# Designing an antibody Fv against a Sphingomonas PqqD family protein

The target is a PqqD family protein from an unclassified Sphingomonas: MIDDHSIIRRRPDLITADVDGESIVLNSVTGTFYQLNASAARIWQLVESPQTLAAMVAHLTERFDVTAEQCRVDVLELIESLQGRGLVETA

The starting Fv, numbered sequentially along each chain: VH: QVQLQQSGPELVRPGVSVKISCKGSGHSFTNYIFHWVRQSHVKSLEWIGVIFAEDGNTNYNQRFKGKATMTVDKSSSTAYLELARLTSEDSAIYYCSRASVEFSFRPYYWGQGTTLTVSS VL: DIMLTQSPLSLPVSLGDQASISCRSSQGSPDKFFNPILEWYLQKPGQSPKLLIYKISKRFSGVPDRFSGSGSGTDFILKISRVEAEDLGVYYCFQIQDDTMTFGGGTKLEIK

Predicted structure:
Amino acid sequence: MIDDHSIIRRRPDLITADVDGESIVLNSVTGTFYQLNASAARIWQLVESPQTLAAMVAHLTERFDVTAEQCRVDVLELIESLQGRGLVETA
Amino acid sequence: QVQLQQSGPELVRPGVSVKISCKGSGHSFTNYIFHWVRQSHVKSLEWIGVIFAEDGNTNYNQRFKGKATMTVDKSSSTAYLELARLTSEDSAIYYCSRASVEFSFRPYYWGQGTTLTVSS
Amino acid sequence: DIMLTQSPLSLPVSLGDQASISCRSSQGSPDKFFNPILEWYLQKPGQSPKLLIYKISKRFSGVPDRFSGSGSGTDFILKISRVEAEDLGVYYCFQIQDDTMTFGGGTKLEIK
Repeated sequence: MIDDHSIIRRRPDLITADVDGESIVLNSVTGTFYQLNASAARIWQLVESPQTLAAMVAHLTERFDVTAEQCRVDVLELIESLQGRGLVETA
Repeated sequence: QVQLQQSGPELVRPGVSVKISCKGSGHSFTNYIFHWVRQSHVKSLEWIGVIFAEDGNTNYNQRFKGKATMTVDKSSSTAYLELARLTSEDSAIYYCSRASVEFSFRPYYWGQGTTLTVSS
Repeated sequence: DIMLTQSPLSLPVSLGDQASISCRSSQGSPDKFFNPILEWYLQKPGQSPKLLIYKISKRFSGVPDRFSGSGSGTDFILKISRVEAEDLGVYYCFQIQDDTMTFGGGTKLEIK
């Protein structure tokens, strides 16, 4: 279960290309490519360094017009999607 | 400048293997991702797979597993495509293509192509 | 696996005509956080393919503004507003989704 203190980080062996405000993530072990949409790319950039869920929500609510409650829901949904694809892990 | 120089045309009999080379120029070979693509009159463009020059890791189109083997040689800055048990259906132009980080790992820089003819 | 169906397979035109090429994917994106990678390539006679449109609608550097891409879901279109002689060749759509990369069958743009 991911909570506010869970640390989210990128798994190893991933290569990212950030072009035109989007990110493509390449798993160099499996050879899979993922094109993240603009909102997912913002979260992906935050986890270039390990981050807690709380820190991500705080960063996003300071910079975008979104409530902390809605932001937390959206971030959790994305983290679960990334985790299911083997792109992030919890520490 | 990025230039990909492929080996010359091949005319071979059925049942043999052939190895096509793609020599990269430029700065660091190991930071590159190479695609292999073939083009025939019947099937048009078909993606064969991708190889990561850093680690030699590969991802193959399922249709080419057992047919194609991709490797890299860091010392000669060369990517290779080996094709086994050739049949006339393997006659095609084979391209290597290098991905660029600026273009999000897409096949962007293309070699000139290597024509393979398998006599029937 | 993803299948990309292009139509028409051959498109005879006169210079100055508008041309429209269709590409239909057998699958849409399965996840709201990920976009399908959908691109268009042009292969002129005797040359290797060259990137023309990426991200569905973005022209690659140096591509004239008479080229436009559009589409969503499973249906994508490339338009050429006024065909010039240098535009002749075979157009391919291309899609990446997860570990699957697929070219369409091609559309030959040729003079009537």

All structures here are computed, and each outcome comes from comparing modelled interfaces, not from measurement.

## Light CDR3 and heavy CDR2

Trial 1 makes light D98E, which is predicted to stabilize the complex. Both residues form a backbone hydrogen bond with target Phe33, but the longer glutamate also packs against target Tyr34 and forms a salt bridge with target Arg85. Either the added reach or the removal of aspartate could explain the gain. This design becomes the running best.

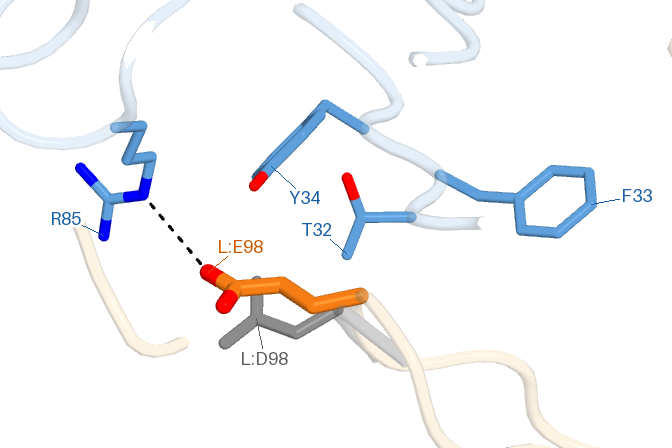
Light D98E near target Phe33, Tyr34 and Arg85, with the old side chain gray, the new one orange and target residues blue. Throughout, dashed lines are the polar contacts of just the one model drawn; the text goes by what most predictions agree on, which may be fewer bonds.

Trial 2 pairs heavy F52I with heavy R106T, and together they are predicted to stabilize the complex. Heavy Phe52 lay against target Leu26, Ser28 and Gly31, whereas isoleucine keeps only Ser28. In heavy CDR3, position 106 gives up a glancing contact with target Ile24. The light chain gains some packing, but the contacts do not clearly explain the improvement. Both substitutions are carried forward.

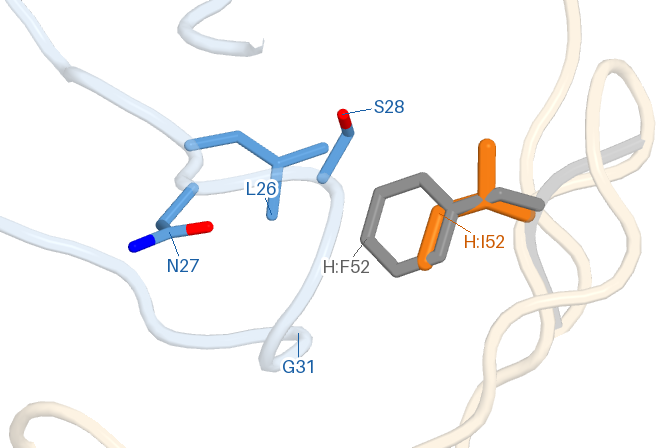
Heavy F52I beside target Leu26, Ser28 and Gly31.

Heavy N57I, in trial 3, is predicted to destabilize the complex. Isoleucine still rests against target Val29 but cannot reproduce the asparagine's hydrogen bond to the backbone of target Ser28. That loss is the likely cost, and asparagine stays.

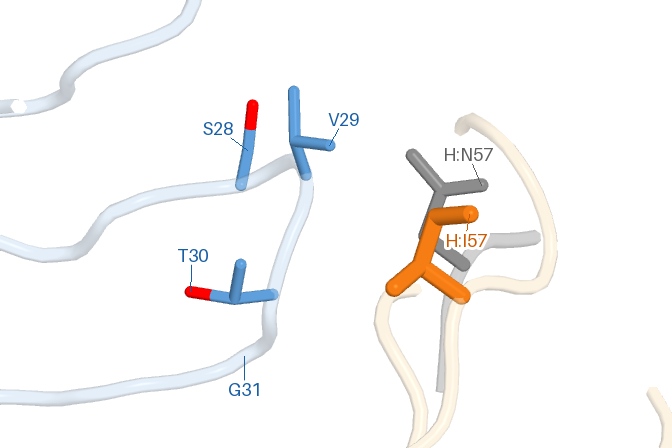
Heavy N57I at the target loop from Ser28 to Gly31.

Trial 4, light D99E, leaves predicted stability about the same and is not kept. Aspartate packs against target Thr32 while glutamate only grazes it, suggesting that this contact matters little.

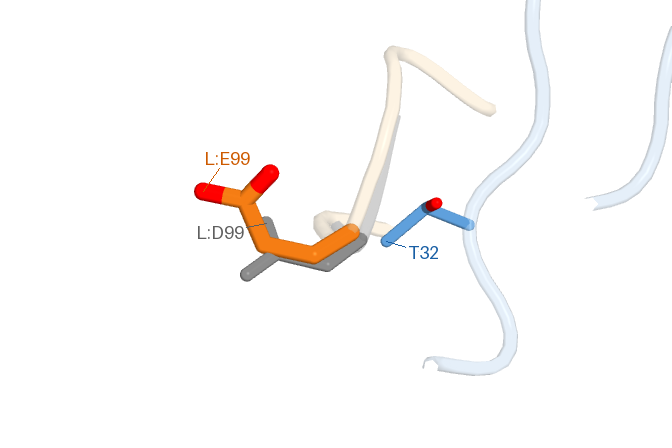
Light D99E next to target Thr32.

## Light CDR1 and the heavy-chain loops

In trial 5, light F33L and N35L are predicted to destabilize the complex. Both leucines preserve the backbone hydrogen bonds to target Asn37 and Gln35. However, light Phe33 spanned the helical target residues Ala40, Glu77, Leu78 and Ser81, and leucine reaches only Leu78. Light position 35 also loses its hydrogen bond to target Glu22, and light Lys32 its salt bridge to target Glu77. Lost packing and lost polar bonds may both contribute, and the pair is dropped.

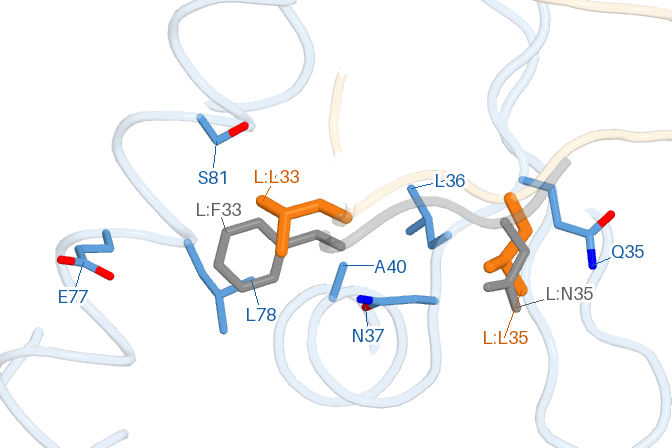
Light F33L and N35L among target Gln35, Asn37, Ala40, Glu77, Leu78 and Ser81.

Trial 6 tests heavy D55A, with essentially no predicted effect. The aspartate only brushes target Ser28, so little is lost when alanine makes no lasting contact. The running best is unchanged.

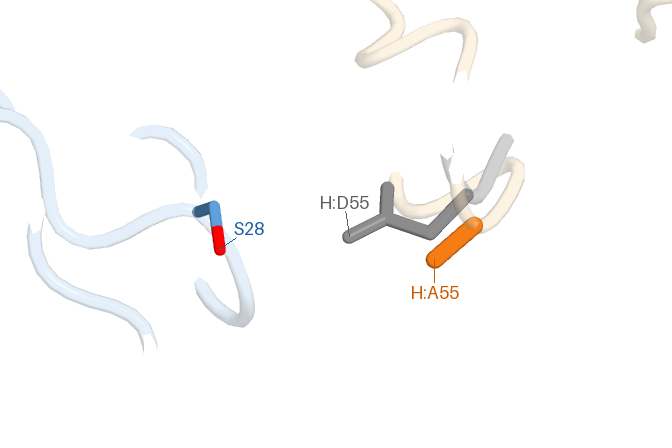
Heavy D55A near target Ser28.

Trial 7 combines heavy N57F and F105W and is predicted to destabilize the complex severely. Heavy Phe57 spreads along target residues 28 to 31 but forfeits the hydrogen bond to Ser28. Heavy Phe105 occupied a hydrophobic patch on the target's strands, formed by Ile15, Ala17, Ile24, Leu26 and Phe33. Tryptophan adds target Thr16 and Val25, yet heavy Ile33 and Ser104 lose packing, perhaps displaced by its bulk. The two effects cannot be separated, and neither substitution is kept.

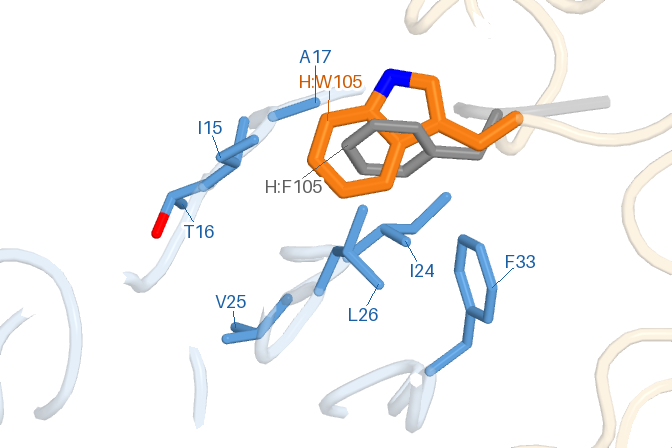
Heavy F105W over target Ile15, Ala17, Ile24, Leu26 and Phe33.

With heavy I52L in trial 8, predicted stability holds steady. The two isomers are similar in size and both pack against target Ser28. Isoleucine remains.

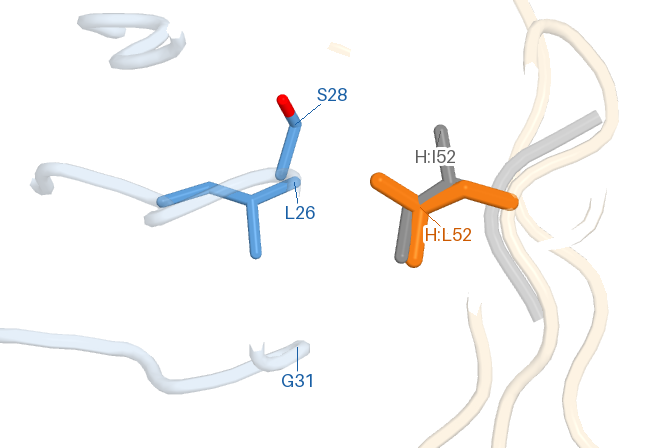
Heavy I52L beside target Leu26, Ser28 and Gly31.

Heavy N59D and light F33W, in trial 9, are predicted to destabilize the complex. Heavy Asn59 hydrogen-bonds to the backbone of target Gly31, whereas aspartate, which lacks the amide donor, hardly meets that loop. Light Trp33 gains target Asp74 but leaves target Ser81. Either change could be responsible, and both are discarded.

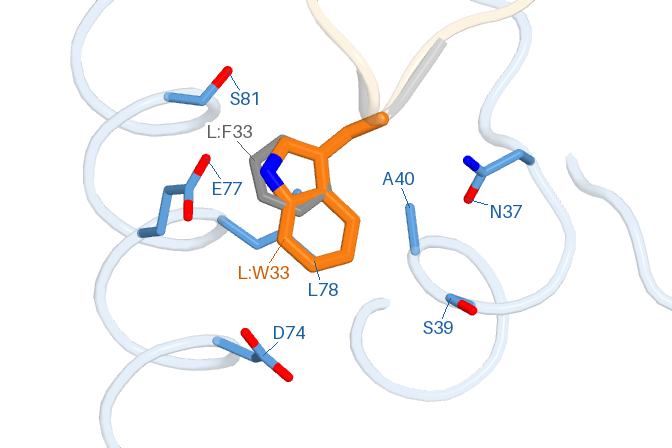
Light F33W among target Ala40, Asp74, Glu77, Leu78 and Ser81.

Trial 10 introduces light F33Y and N35K, which are predicted to stabilize the complex. Tyrosine retains the phenylalanine's contacts and adds a hydrogen bond to target Glu77. Lysine keeps the backbone bond to target Gln35 and replaces the hydrogen bond to target Glu22 with a salt bridge. Each thus complements an acidic side chain, although their separate shares are unknown. Both enter the running best.

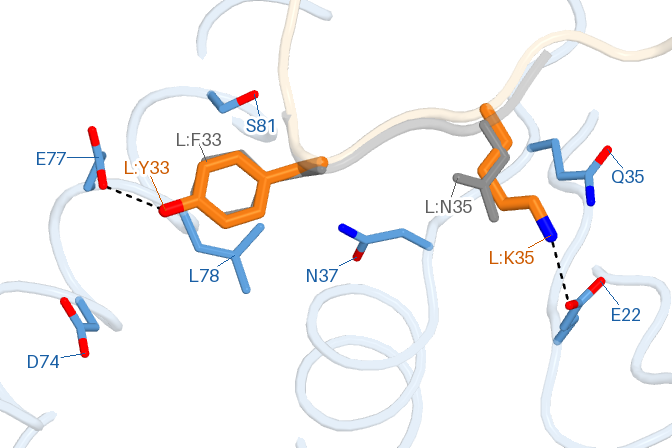
Light F33Y and N35K with target Glu22, Gln35, Asn37 and Glu77.

## The light chain around target Tyr34 and Arg85

Trial 11 makes light F60A and E98G, a pair predicted to destabilize the complex. Glycine keeps the backbone bond to target Phe33 but loses the contacts with target Tyr34 and Arg85. Light position 60, in CDR2, has no persistent target contact in either form, yet light Lys55 in the same loop loses its salt bridge to target Glu22. The harm may therefore be partly indirect. Neither substitution is adopted.

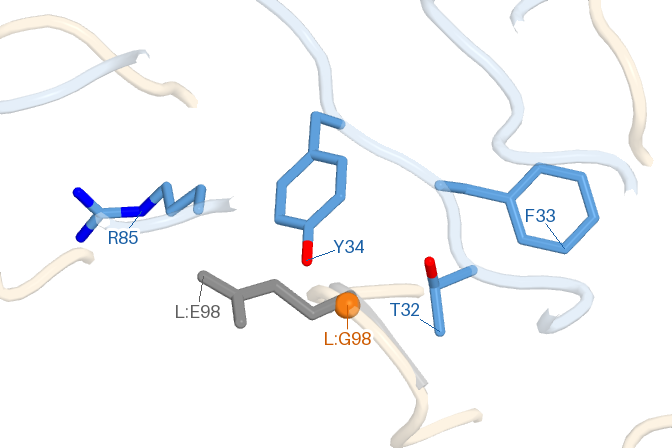
Light E98G near target Phe33, Tyr34 and Arg85.

On its own, light F34T in trial 12 is predicted to destabilize the complex. The phenyl ring sits among target Tyr34, Leu36, Arg85 and Leu87, while the small, polar threonine only skims this surface. The site appears to need a large nonpolar group, and phenylalanine stays.

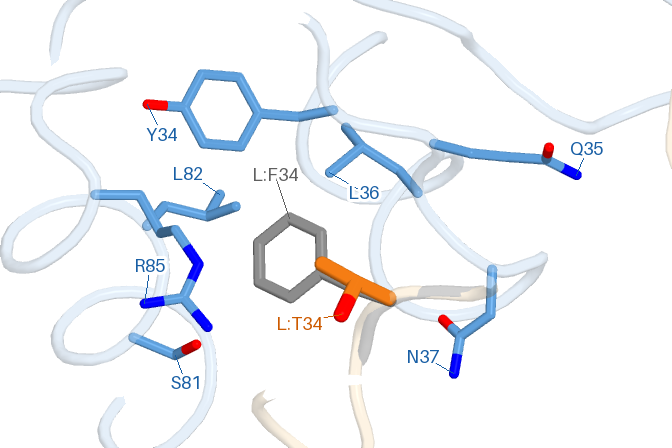
Light F34T among target Tyr34, Leu36 and Arg85.

Trial 13 couples light F34Y with light D99K and is predicted to destabilize the complex. Tyrosine gains hydrogen bonds to target Ser81 but no longer contacts target Leu87, so its hydroxyl may shift the ring. Light Lys99 still packs against target Thr32, though it reverses the local charge. New hydrogen bonds do not guarantee a better design, and the pair is set aside.

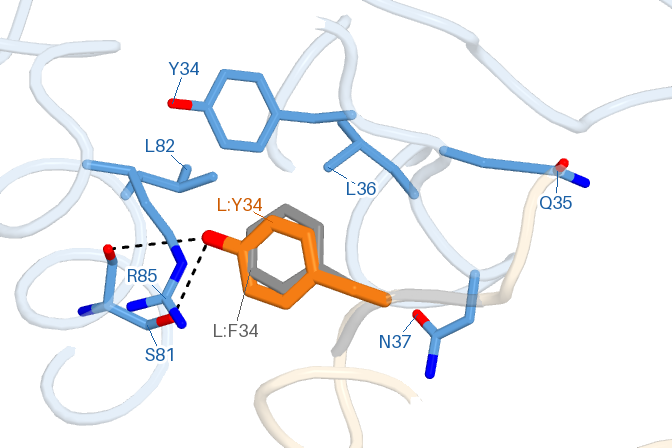
Light F34Y among target Tyr34, Leu36, Ser81 and Arg85.

In trial 14, heavy F103E with light E98G makes no appreciable difference to predicted stability and is not retained. Neither residue at heavy position 103 holds a contact with the target. Light Gly98 again gives up target Tyr34 and Arg85, this time without a net penalty. Either heavy Glu103 compensates in a way the contacts do not show, or light F60A accounts for much of the loss in trial 11.

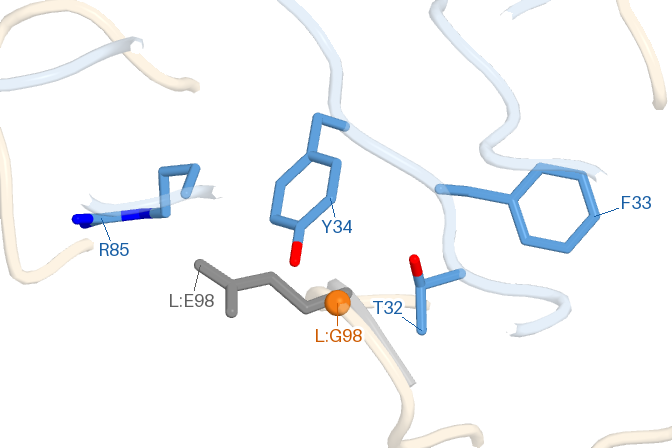
Light E98G with target Thr32, Phe33, Tyr34 and Arg85.

## The helical site, the strand face and the periphery

Heavy V50M and light Y33Q, in trial 15, are predicted to destabilize the complex. Methionine packs against target Gly31 and Phe33, where valine scarcely reached Gly31. Glutamine keeps the backbone bond to target Asn37, but it packs only against target Leu78 and loses the hydrogen bond to target Glu77. As in trial 5, losing the ring is a plausible cause, though not an isolated one. The running best stands.

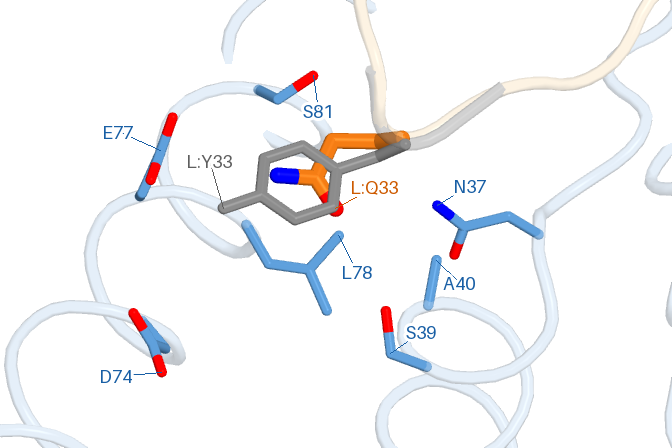
Light Y33Q among target Asn37, Ala40, Glu77, Leu78 and Ser81.

Trial 16 brings heavy F105M and light D99I, which are predicted to destabilize the complex. Methionine covers the same hydrophobic patch plus target Thr16, and isoleucine still meets target Thr32, although heavy Ile33 loses contact with target Phe33. The contacts explain little, but a flexible chain may fill the patch less well than a flat ring, or the aspartate's charge may matter. Both substitutions are dropped.

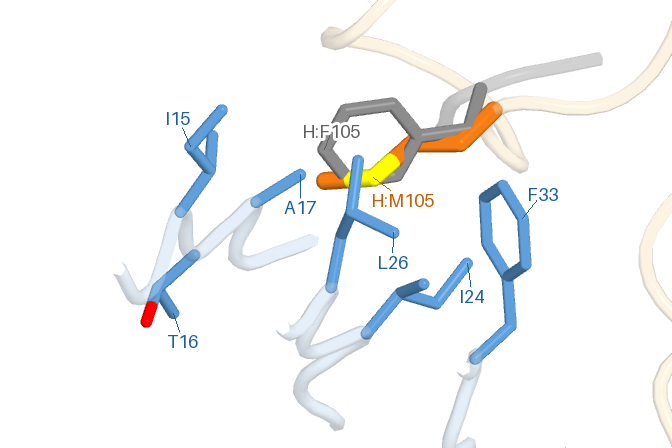
Heavy F105M over target Ile15, Thr16, Ala17, Ile24, Leu26 and Phe33.

For heavy S104G with light E98Q, in trial 17, the predicted effect is neutral. Glycine loosens the contact with target Ile24, and glutamine keeps target Tyr34 without the salt bridge to target Arg85. Together with trial 14, this suggests that the bridge is dispensable. The pair is not carried forward.

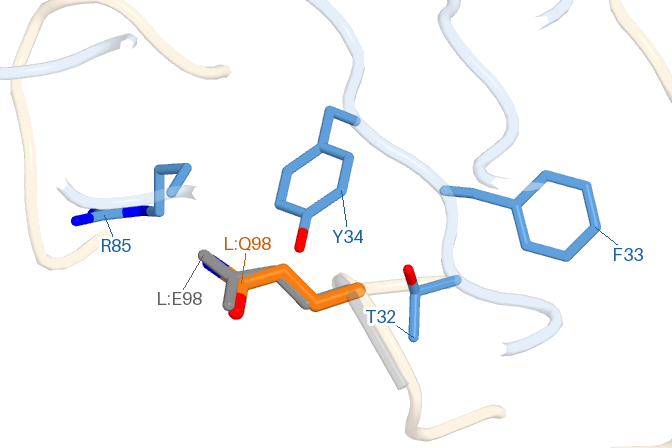
Light E98Q near target Phe33, Tyr34 and Arg85.

Trial 18 makes heavy S28T in CDR1, leaving predicted stability much as it was. Neither residue engages the target, and serine is retained.

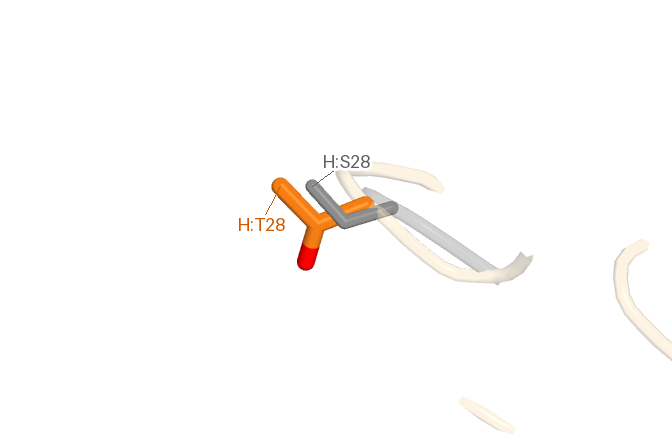
Heavy S28T, with no target residue close enough to draw.

## The interface as a whole

The best design overall is that of trial 10, carrying heavy F52I and R106T and light F33Y, N35K and D98E. It is predicted to form a far more stable complex than the starting Fv.

Its sequence: VH: QVQLQQSGPELVRPGVSVKISCKGSGHSFTNYIFHWVRQSHVKSLEWIGVIIAEDGNTNYNQRFKGKATMTVDKSSSTAYLELARLTSEDSAIYYCSRASVEFSFTPYYWGQGTTLTVSS VL: DIMLTQSPLSLPVSLGDQASISCRSSQGSPDKYFKPILEWYLQKPGQSPKLLIYKISKRFSGVPDRFSGSGSGTDFILKISRVEAEDLGVYYCFQIQEDTMTFGGGTKLEIK

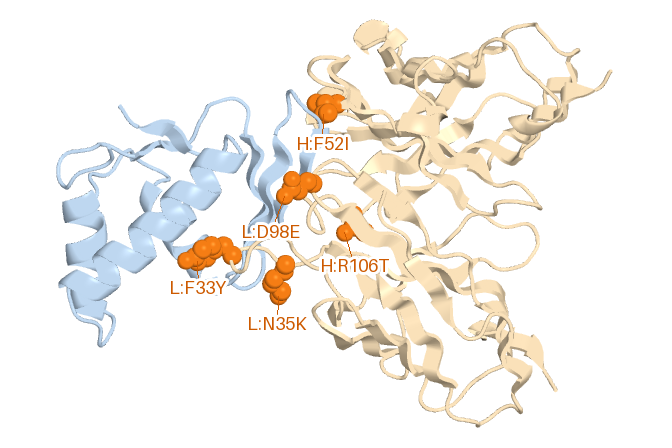
The final complex, with the target pale blue, the binder pale orange and side chains that differ from the start as orange spheres.

The predictions favor a light CDR1 that bonds to the backbone of target Gln35 and Asn37 and presents two aromatic rings. These are tyrosine at light position 33, against the target's helices, and phenylalanine at light position 34, among target Tyr34, Leu36, Arg85 and Leu87. Lysine at light position 35 suits target Glu22. Glutamate is preferred to aspartate at light position 98, although its charge seems optional.

On the heavy chain, the models favor Phe105 on the hydrophobic strand face, with Asn57 and Asn59 hydrogen-bonding to the backbone of target Ser28 and Gly31. Heavy position 52 accepts isoleucine or leucine, and heavy positions 28 and 55 tolerate the small changes tried.

The clearest things to avoid are a hydrophobic replacement for heavy Asn57 and a small polar one for light Phe34. Paired substitutions also argue, less directly, against enlarging or removing the rings at light position 33 and heavy position 105, adding a hydroxyl to light Phe34, making heavy position 59 acidic, or removing the acid at light position 99.